Engineer: Which surface does this 85-residue minibinder cover? Its target is a C2 domain-containing protein from Amborella trichopoda.

Target: MKILEVILTLKSRQATWPKKIYTVLSVQQKNLKTKIIKTNQDDFDWTGKFVFLVEDSFLIKPDTFMTLKIYHARRLLRDELLGYARTPVTNVMVFEDWGFLSLHASGPSGVPRGLVNFSMALWPAGCATGEFLKGREGMDFYGL

Starting binder: QKLEYTKKIEKLSDDRYRIIVELKEPLGERMEISIVVKNPKGEKIPLPPEIEIRLTPLPDGKLEVEIGKLKEPIGDVIFPFFRAQ

This is the structural model for those sequences.
Amino acid sequence: MKILEVILTLKSRQATWPKKIYTVLSVQQKNLKTKIIKTNQDDFDWTGKFVFLVEDSFLIKPDTFMTLKIYHARRLLRDELLGYARTPVTNVMVFEDWGFLSLHASGPSGVPRGLVNFSMALWPAGCATGEFLKGREGMDFYGL
Amino acid sequence: QKLEYTKKIEKLSDDRYRIIVELKEPLGERMEISIVVKNPKGEKIPLPPEIEIRLTPLPDGKLEVEIGKLKEPIGDVIFPFFRAQ
């Protein structure tokens, strides 16, 4: 077992996002859904921490993906998928070190949503201590 | 690493750099962009989330990358590009 720490940054200088969104980040059929994120169309900067407990056998498989879905949170209608991005976990994952990956997110009809940034690190399972579980200052924390 | 590119690295300040990348093919909508930074000795510089990285697609197949809050100088920046389908 290993710990996959992912730091997702959504930053918009001039992208048009709905005022209320959330994300779902998925690895190994584990889905981590954020609370509602309130956007600012001109100067939006959101960072979130996601922690997955992953089995070593899945980390070496070529079909092990990390998937990001970005939704428009709507009060009277079904939530709308705004963006989707997917990458093999092995493309960027580094043991006990930080890797960086930027992915293009696309809407359902191929509408571009721009680049989303990930910082990722893989840690031994024994690193799941009180300090690690406190998260990082100024960012939401999801998962275990 | 199938994509060919050229790069120009510009130091903006003591802790901030701008890299202009020119891709042989335009930046695609499903392009993955990975960044590896090395110091002048050729050793990898870790990129924890405290390091600021901003990517701005430009016209004509160019990509502007700004890296800030570095604690040591850049010797080289490498962009292994992937296409996720």

Analyst: It lies along the target strand containing Phe100, Ser102 and His104, and extends to Trp98 and Arg136 in nearby loops. All structures and binding outcomes here are computed predictions, not measurements.

Engineer: Binder loop residue Leu47 only grazes target Trp98, Phe100 and Ser119. What does Leu47 to Thr do?

Analyst: Predicted affinity decreases sharply, and no reliable pose emerges. Such light contacts do not explain so large an effect.

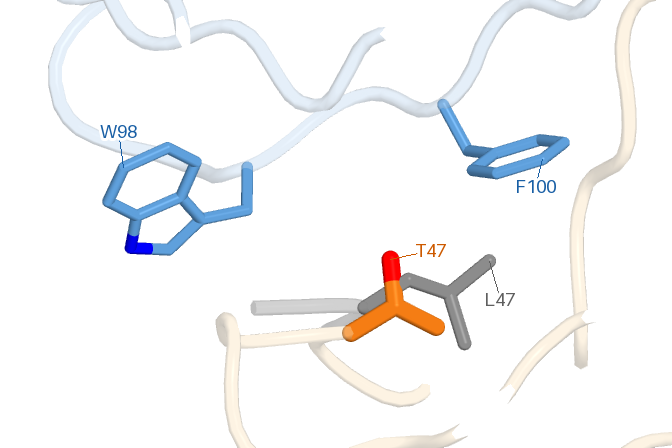
Leu47 to Thr, overlaid on the parent pose near target Trp98 and Phe100, with the old side chain gray, the new orange and target residues blue. Throughout, dashed lines are the polar contacts of just the one model drawn; the text follows the consensus of the predictions, so the two can differ.

Engineer: And Glu32 to Asn? This loop glutamate hydrogen-bonds to target Thr87 and Asn91 and rests against Leu101 and Leu103.

Analyst: That is predicted to improve binding, and the variant becomes the parent sequence. Asn32 still touches target Leu103 and now bonds to the His104 backbone, which a short amide may reach more comfortably. Binder Leu47 gains a backbone bond with target Trp98, although binder Lys44 loses its salt bridge to target Asp97.

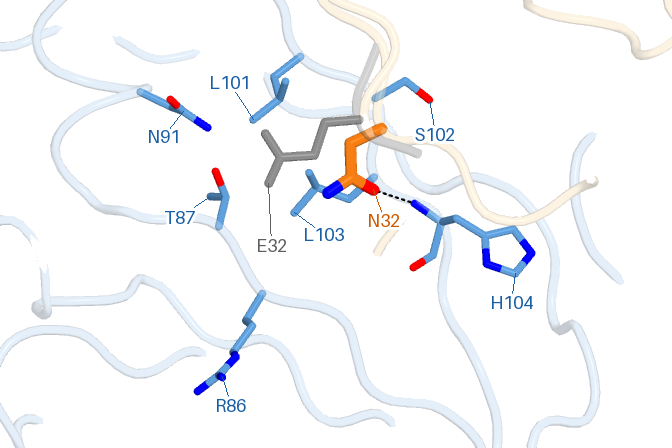
Glu32 to Asn, with target Thr87, Asn91, Leu103 and His104.

Engineer: What about Asn32 to Phe, at that same Leu103 and His104 contact?

Analyst: It is far inferior by the score, with no dependable placement. The ring cannot make the amide's hydrogen bond and may be too bulky.

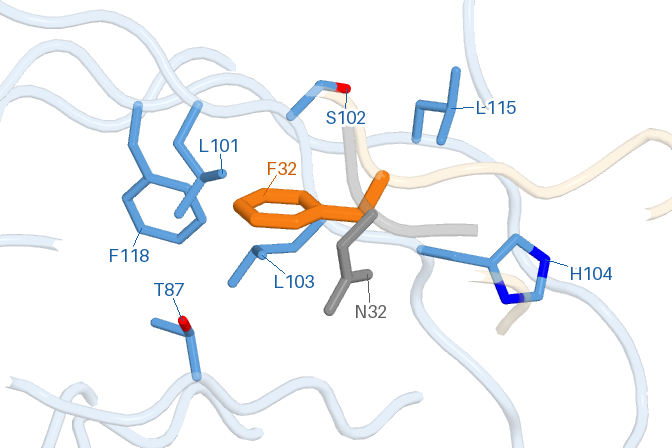
Asn32 to Phe, overlaid on the parent pose near target Leu103 and His104.

Engineer: Binder strand residue Ile53 lies against target Phe100, and its backbone bonds to Asn117. How does Ile53 to Leu fare?

Analyst: Predicted affinity decreases greatly. Leucine still meets Phe100, but the Asn117 bond goes, as does the bond between binder Leu47 and target Trp98. Isoleucine's branching near the backbone may suit this strand better.

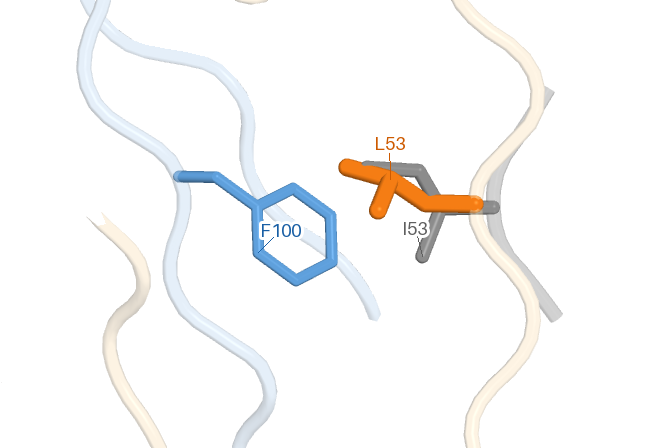
Ile53 to Leu, beside target Phe100.

Engineer: Binder Leu47 now contacts target Phe100 and bonds to Trp98. What follows from Leu47 to Phe?

Analyst: The change is predicted to impair binding severely, leaving the pose uncertain. Perhaps the loop cannot fit a ring beside those target aromatics.

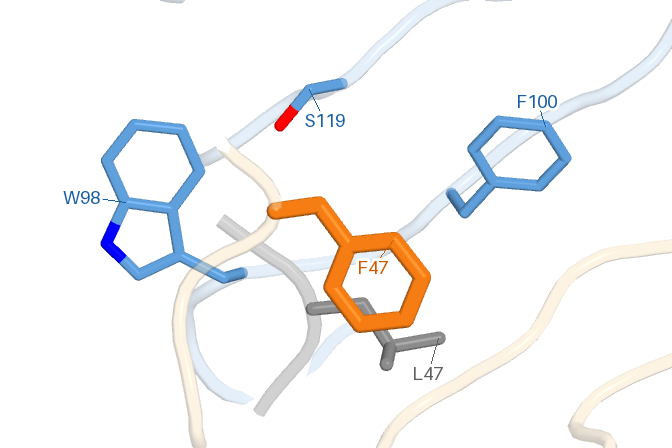
Leu47 to Phe, with target Trp98, Phe100 and Ser119.

Engineer: Take Met31 to Ser with Pro48 to Trp, both in loops. The methionine brushes target Ser102, His104 and Leu115, while the proline sits against Trp98.

Analyst: The pair is much inferior by the score and yields no trustworthy pose. Losing proline's rigidity could matter, but this variant cannot separate the changes.

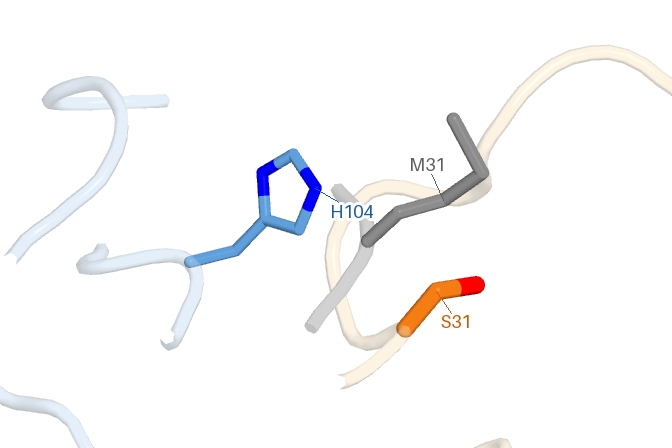
Met31 to Ser, near target His104.

Engineer: What if only that Trp98 contact is altered, by Pro48 to Tyr?

Analyst: There is a large decrease in predicted affinity. Tyrosine still touches Trp98, but binder Pro49, Ile53 and Leu55 lose contacts with target Arg136, Asn117 and Ser102, respectively. Proline probably sets a loop shape that positions its neighbors.

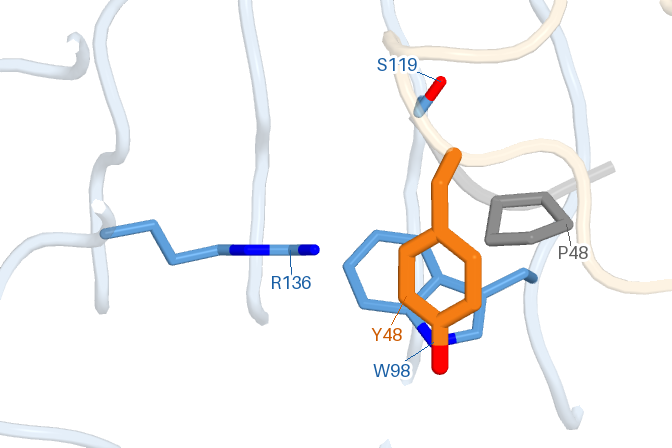
Pro48 to Tyr, with target Trp98, Ser119 and Arg136.

Engineer: How about Glu29 to Asp with Arg30 to Pro? In this loop, the glutamate's backbone bonds to target His104, while the arginine touches His104 and bonds to the Gly110 backbone.

Analyst: Predicted affinity increases, and both changes join Asn32 in the parent sequence. Asp29 has no stable target contact, Pro30 rests on His104, and binder Ser34 gains a bond to the target Phe100 backbone. Proline may steady the loop, though neither change is isolated.

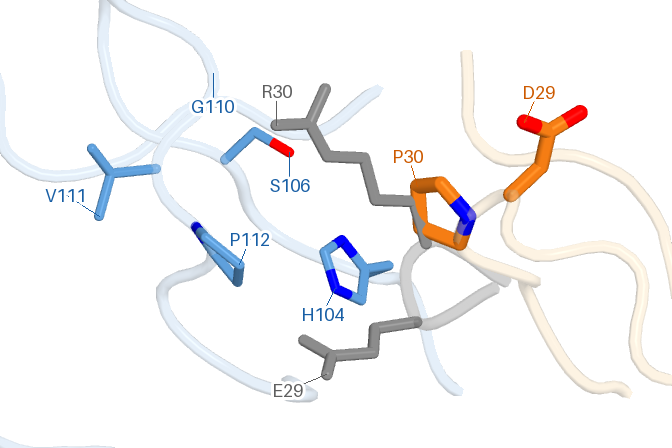
Glu29 to Asp and Arg30 to Pro, near target His104 and Gly110.

Engineer: On this parent sequence, binder Ile53 still contacts target Phe100 and Asn117. What does Ile53 to Leu do here?

Analyst: Again it is predicted to impair binding strongly. The Phe100 contact stays and the Asn117 bond disappears, suggesting that shape matters beyond hydrophobicity.

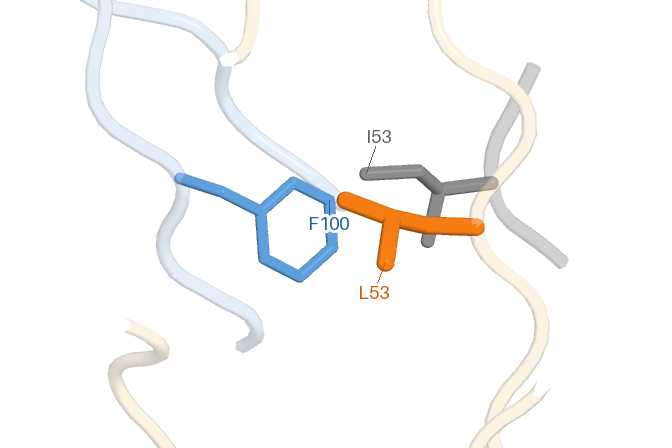
Ile53 to Leu, with target Phe100.

Engineer: And Asn32 to Ile, replacing the amide that meets target Leu103 and His104?

Analyst: By the score, it is markedly inferior. The binder shifts, Ile32 settles against target Phe95 and Leu101, and binder Pro30 leaves His104. As with phenylalanine, a nonpolar side chain apparently cannot replace the backbone anchor.

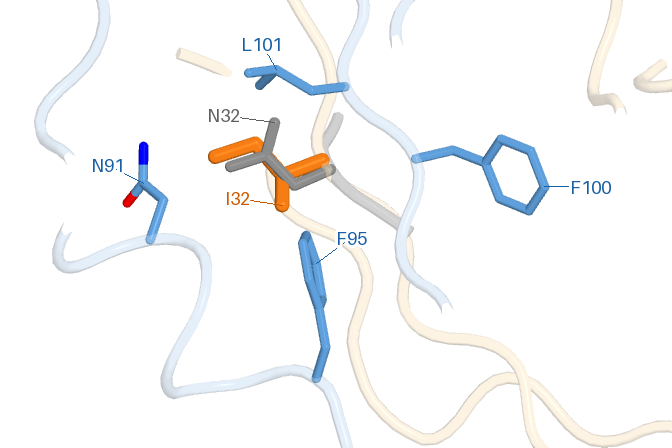
Asn32 to Ile near target Phe95 and Leu101, with the old binder overlaid on the new pose.

Engineer: Consider Leu47 to Val with Pro49 to Trp. The leucine contacts target Trp98 and Phe100, and the loop proline nestles against Ile7, Trp98 and Ser119.

Analyst: Predicted affinity decreases steeply. Val47 makes no lasting contact, while Trp49 touches target Ile7, Arg136 and Met139. Both positions let go of Trp98, a plausible cause that cannot be assigned to either alone.

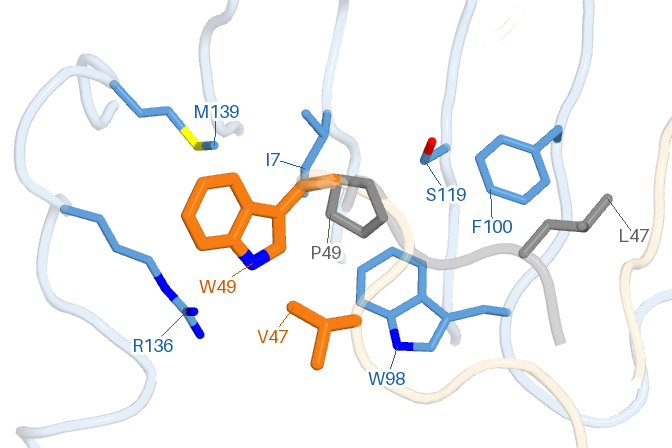
Leu47 to Val and Pro49 to Trp, with target Ile7, Trp98, Arg136 and Met139.

Engineer: Binder strand residue Ile33 pairs backbone to backbone with target Ser102. What about Ile33 to Val?

Analyst: That is predicted to impair binding. The pairing survives, although binder Ile53 loses its bond to target Asn117. The local contacts offer no clear explanation.

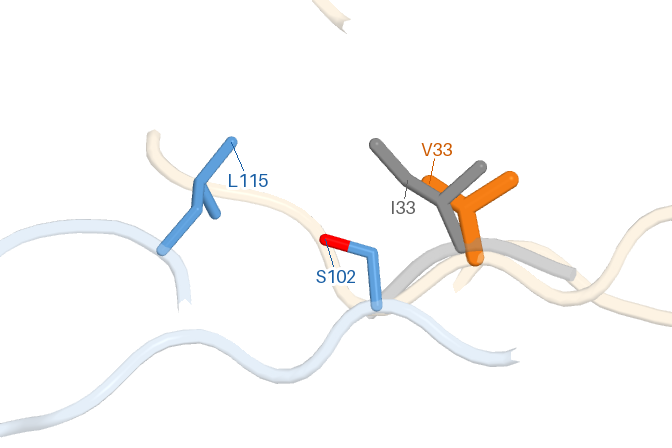
Ile33 to Val, with target Ser102 and Leu115.

Engineer: What of Leu47 to Trp with Pro49 to Ile, where both old residues meet target Trp98?

Analyst: This variant is far inferior by the score and cannot be placed reliably. Crowding or a loosened loop could be responsible.

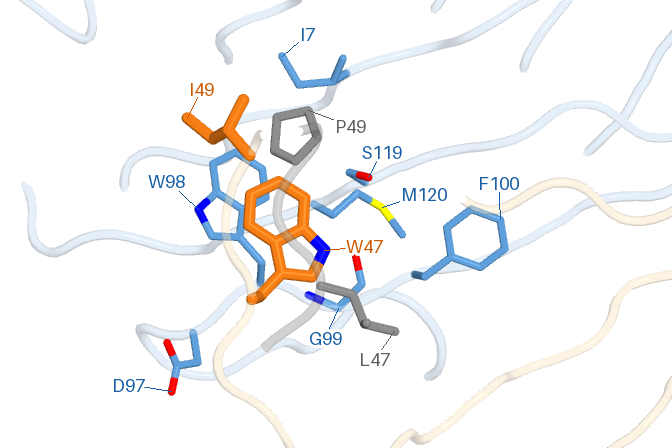
Leu47 to Trp and Pro49 to Ile, overlaid on the parent pose near target Ile7, Trp98 and Phe100.

Engineer: And Leu47 to Ile with Leu55 to Val? The former contacts target Trp98 and Phe100, and the latter, on a strand, spans Phe100, Ser102 and Leu115.

Analyst: Predicted affinity decreases. Ile47 preserves its contacts, but Val55 reaches only Leu115. Shorter reach is a likely cause, though a cost from Ile47 remains possible.

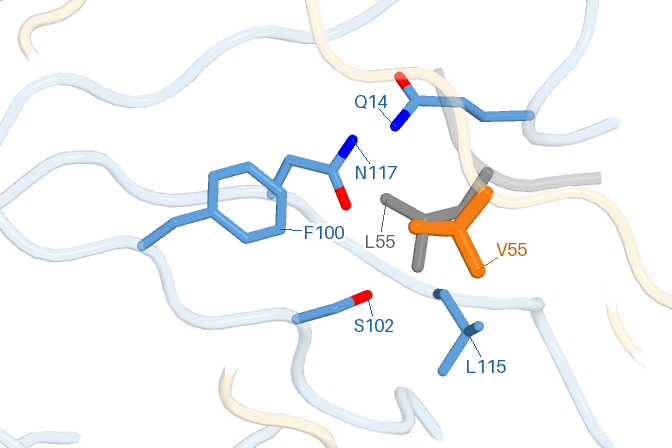
Leu55 to Val, with target Phe100, Ser102 and Leu115.

Engineer: Back at the pairing with target Ser102, what does Ile33 to Thr do?

Analyst: It is superior by the score and enters the parent sequence. The pairing holds, binder Met31 gains a backbone bond to target His104, and binder Phe82 meets target Leu103. Binder Ser34 and Ile53 lose their bonds to target Phe100 and Asn117, so neither bond seems essential. Valine is similar in size, which points to threonine's hydroxyl, but no target contact reveals its role.

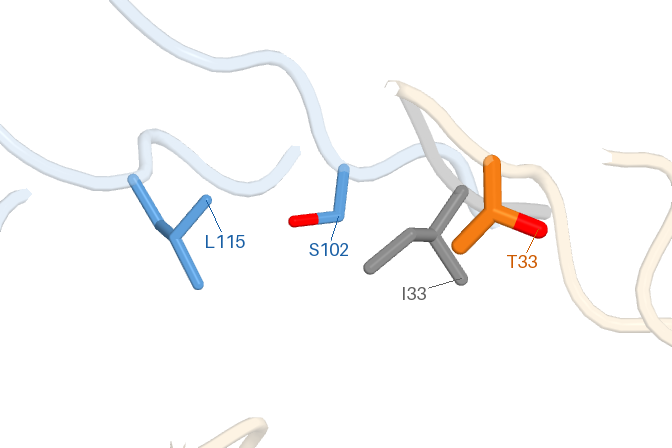
Ile33 to Thr, with target Ser102 and Leu115.

Engineer: Binder strand residue Arg54 sits near another positive charge, target Arg13. How does Arg54 to Gln compare?

Analyst: Predicted affinity is essentially unchanged, so the parent sequence keeps arginine. Glutamine touches target Arg13 and Gln14, and binder Ile53 and Leu55 gain backbone bonds to the target while Met31 loses its own. The gains and losses may cancel.

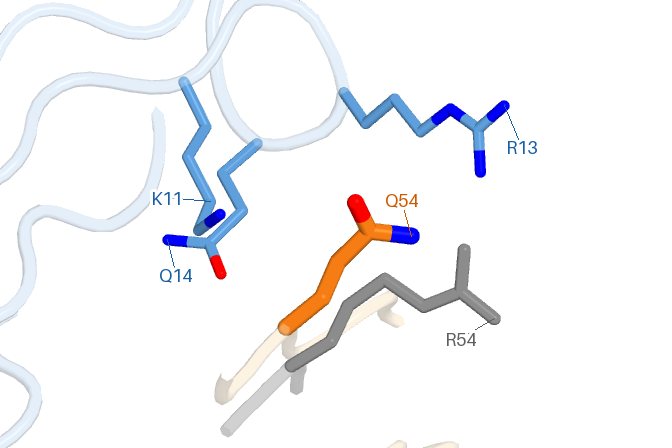
Arg54 to Gln, with target Lys11, Arg13 and Gln14.

Engineer: Which design is best overall?

Analyst: The one carrying Glu29 to Asp, Arg30 to Pro, Glu32 to Asn and Ile33 to Thr. It is far superior to the start by the score, with a confidently modelled interface.

Final binder: QKLEYTKKIEKLSDDRYRIIVELKEPLGDPMNTSIVVKNPKGEKIPLPPEIEIRLTPLPDGKLEVEIGKLKEPIGDVIFPFFRAQ

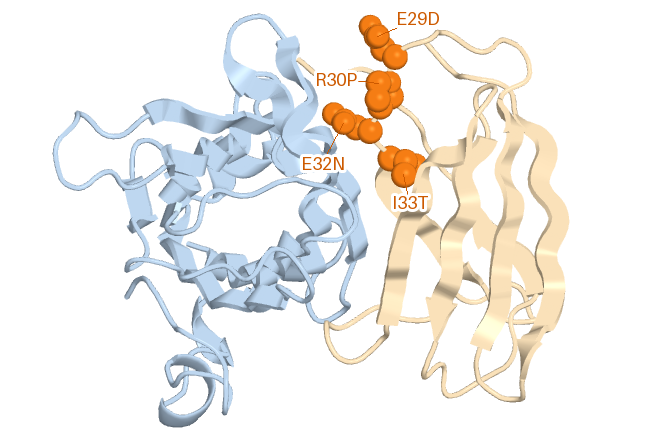
The final complex, with the target pale blue, the binder pale orange and the changed side chains as orange spheres.

Engineer: So what does this target want from a binder?

Analyst: The predictions favor backbone pairing from binder positions 33 and 35 to target Ser102 and Phe100, with threonine at 33. Near target His104, they favor a short amide at binder position 32, plus Asp29 and Pro30 together. Around target Trp98 and Phe100, they prefer the binder's existing nonpolar shapes: Leu47, Pro48, Pro49, Ile53 and Leu55, although 49 and 55 change only in paired variants. They disfavor hydrophobic replacements at 32, valine at 33, leucine at 53, aromatic rings in the 47 to 49 loop, and shorter side chains at 47 or, probably, 55.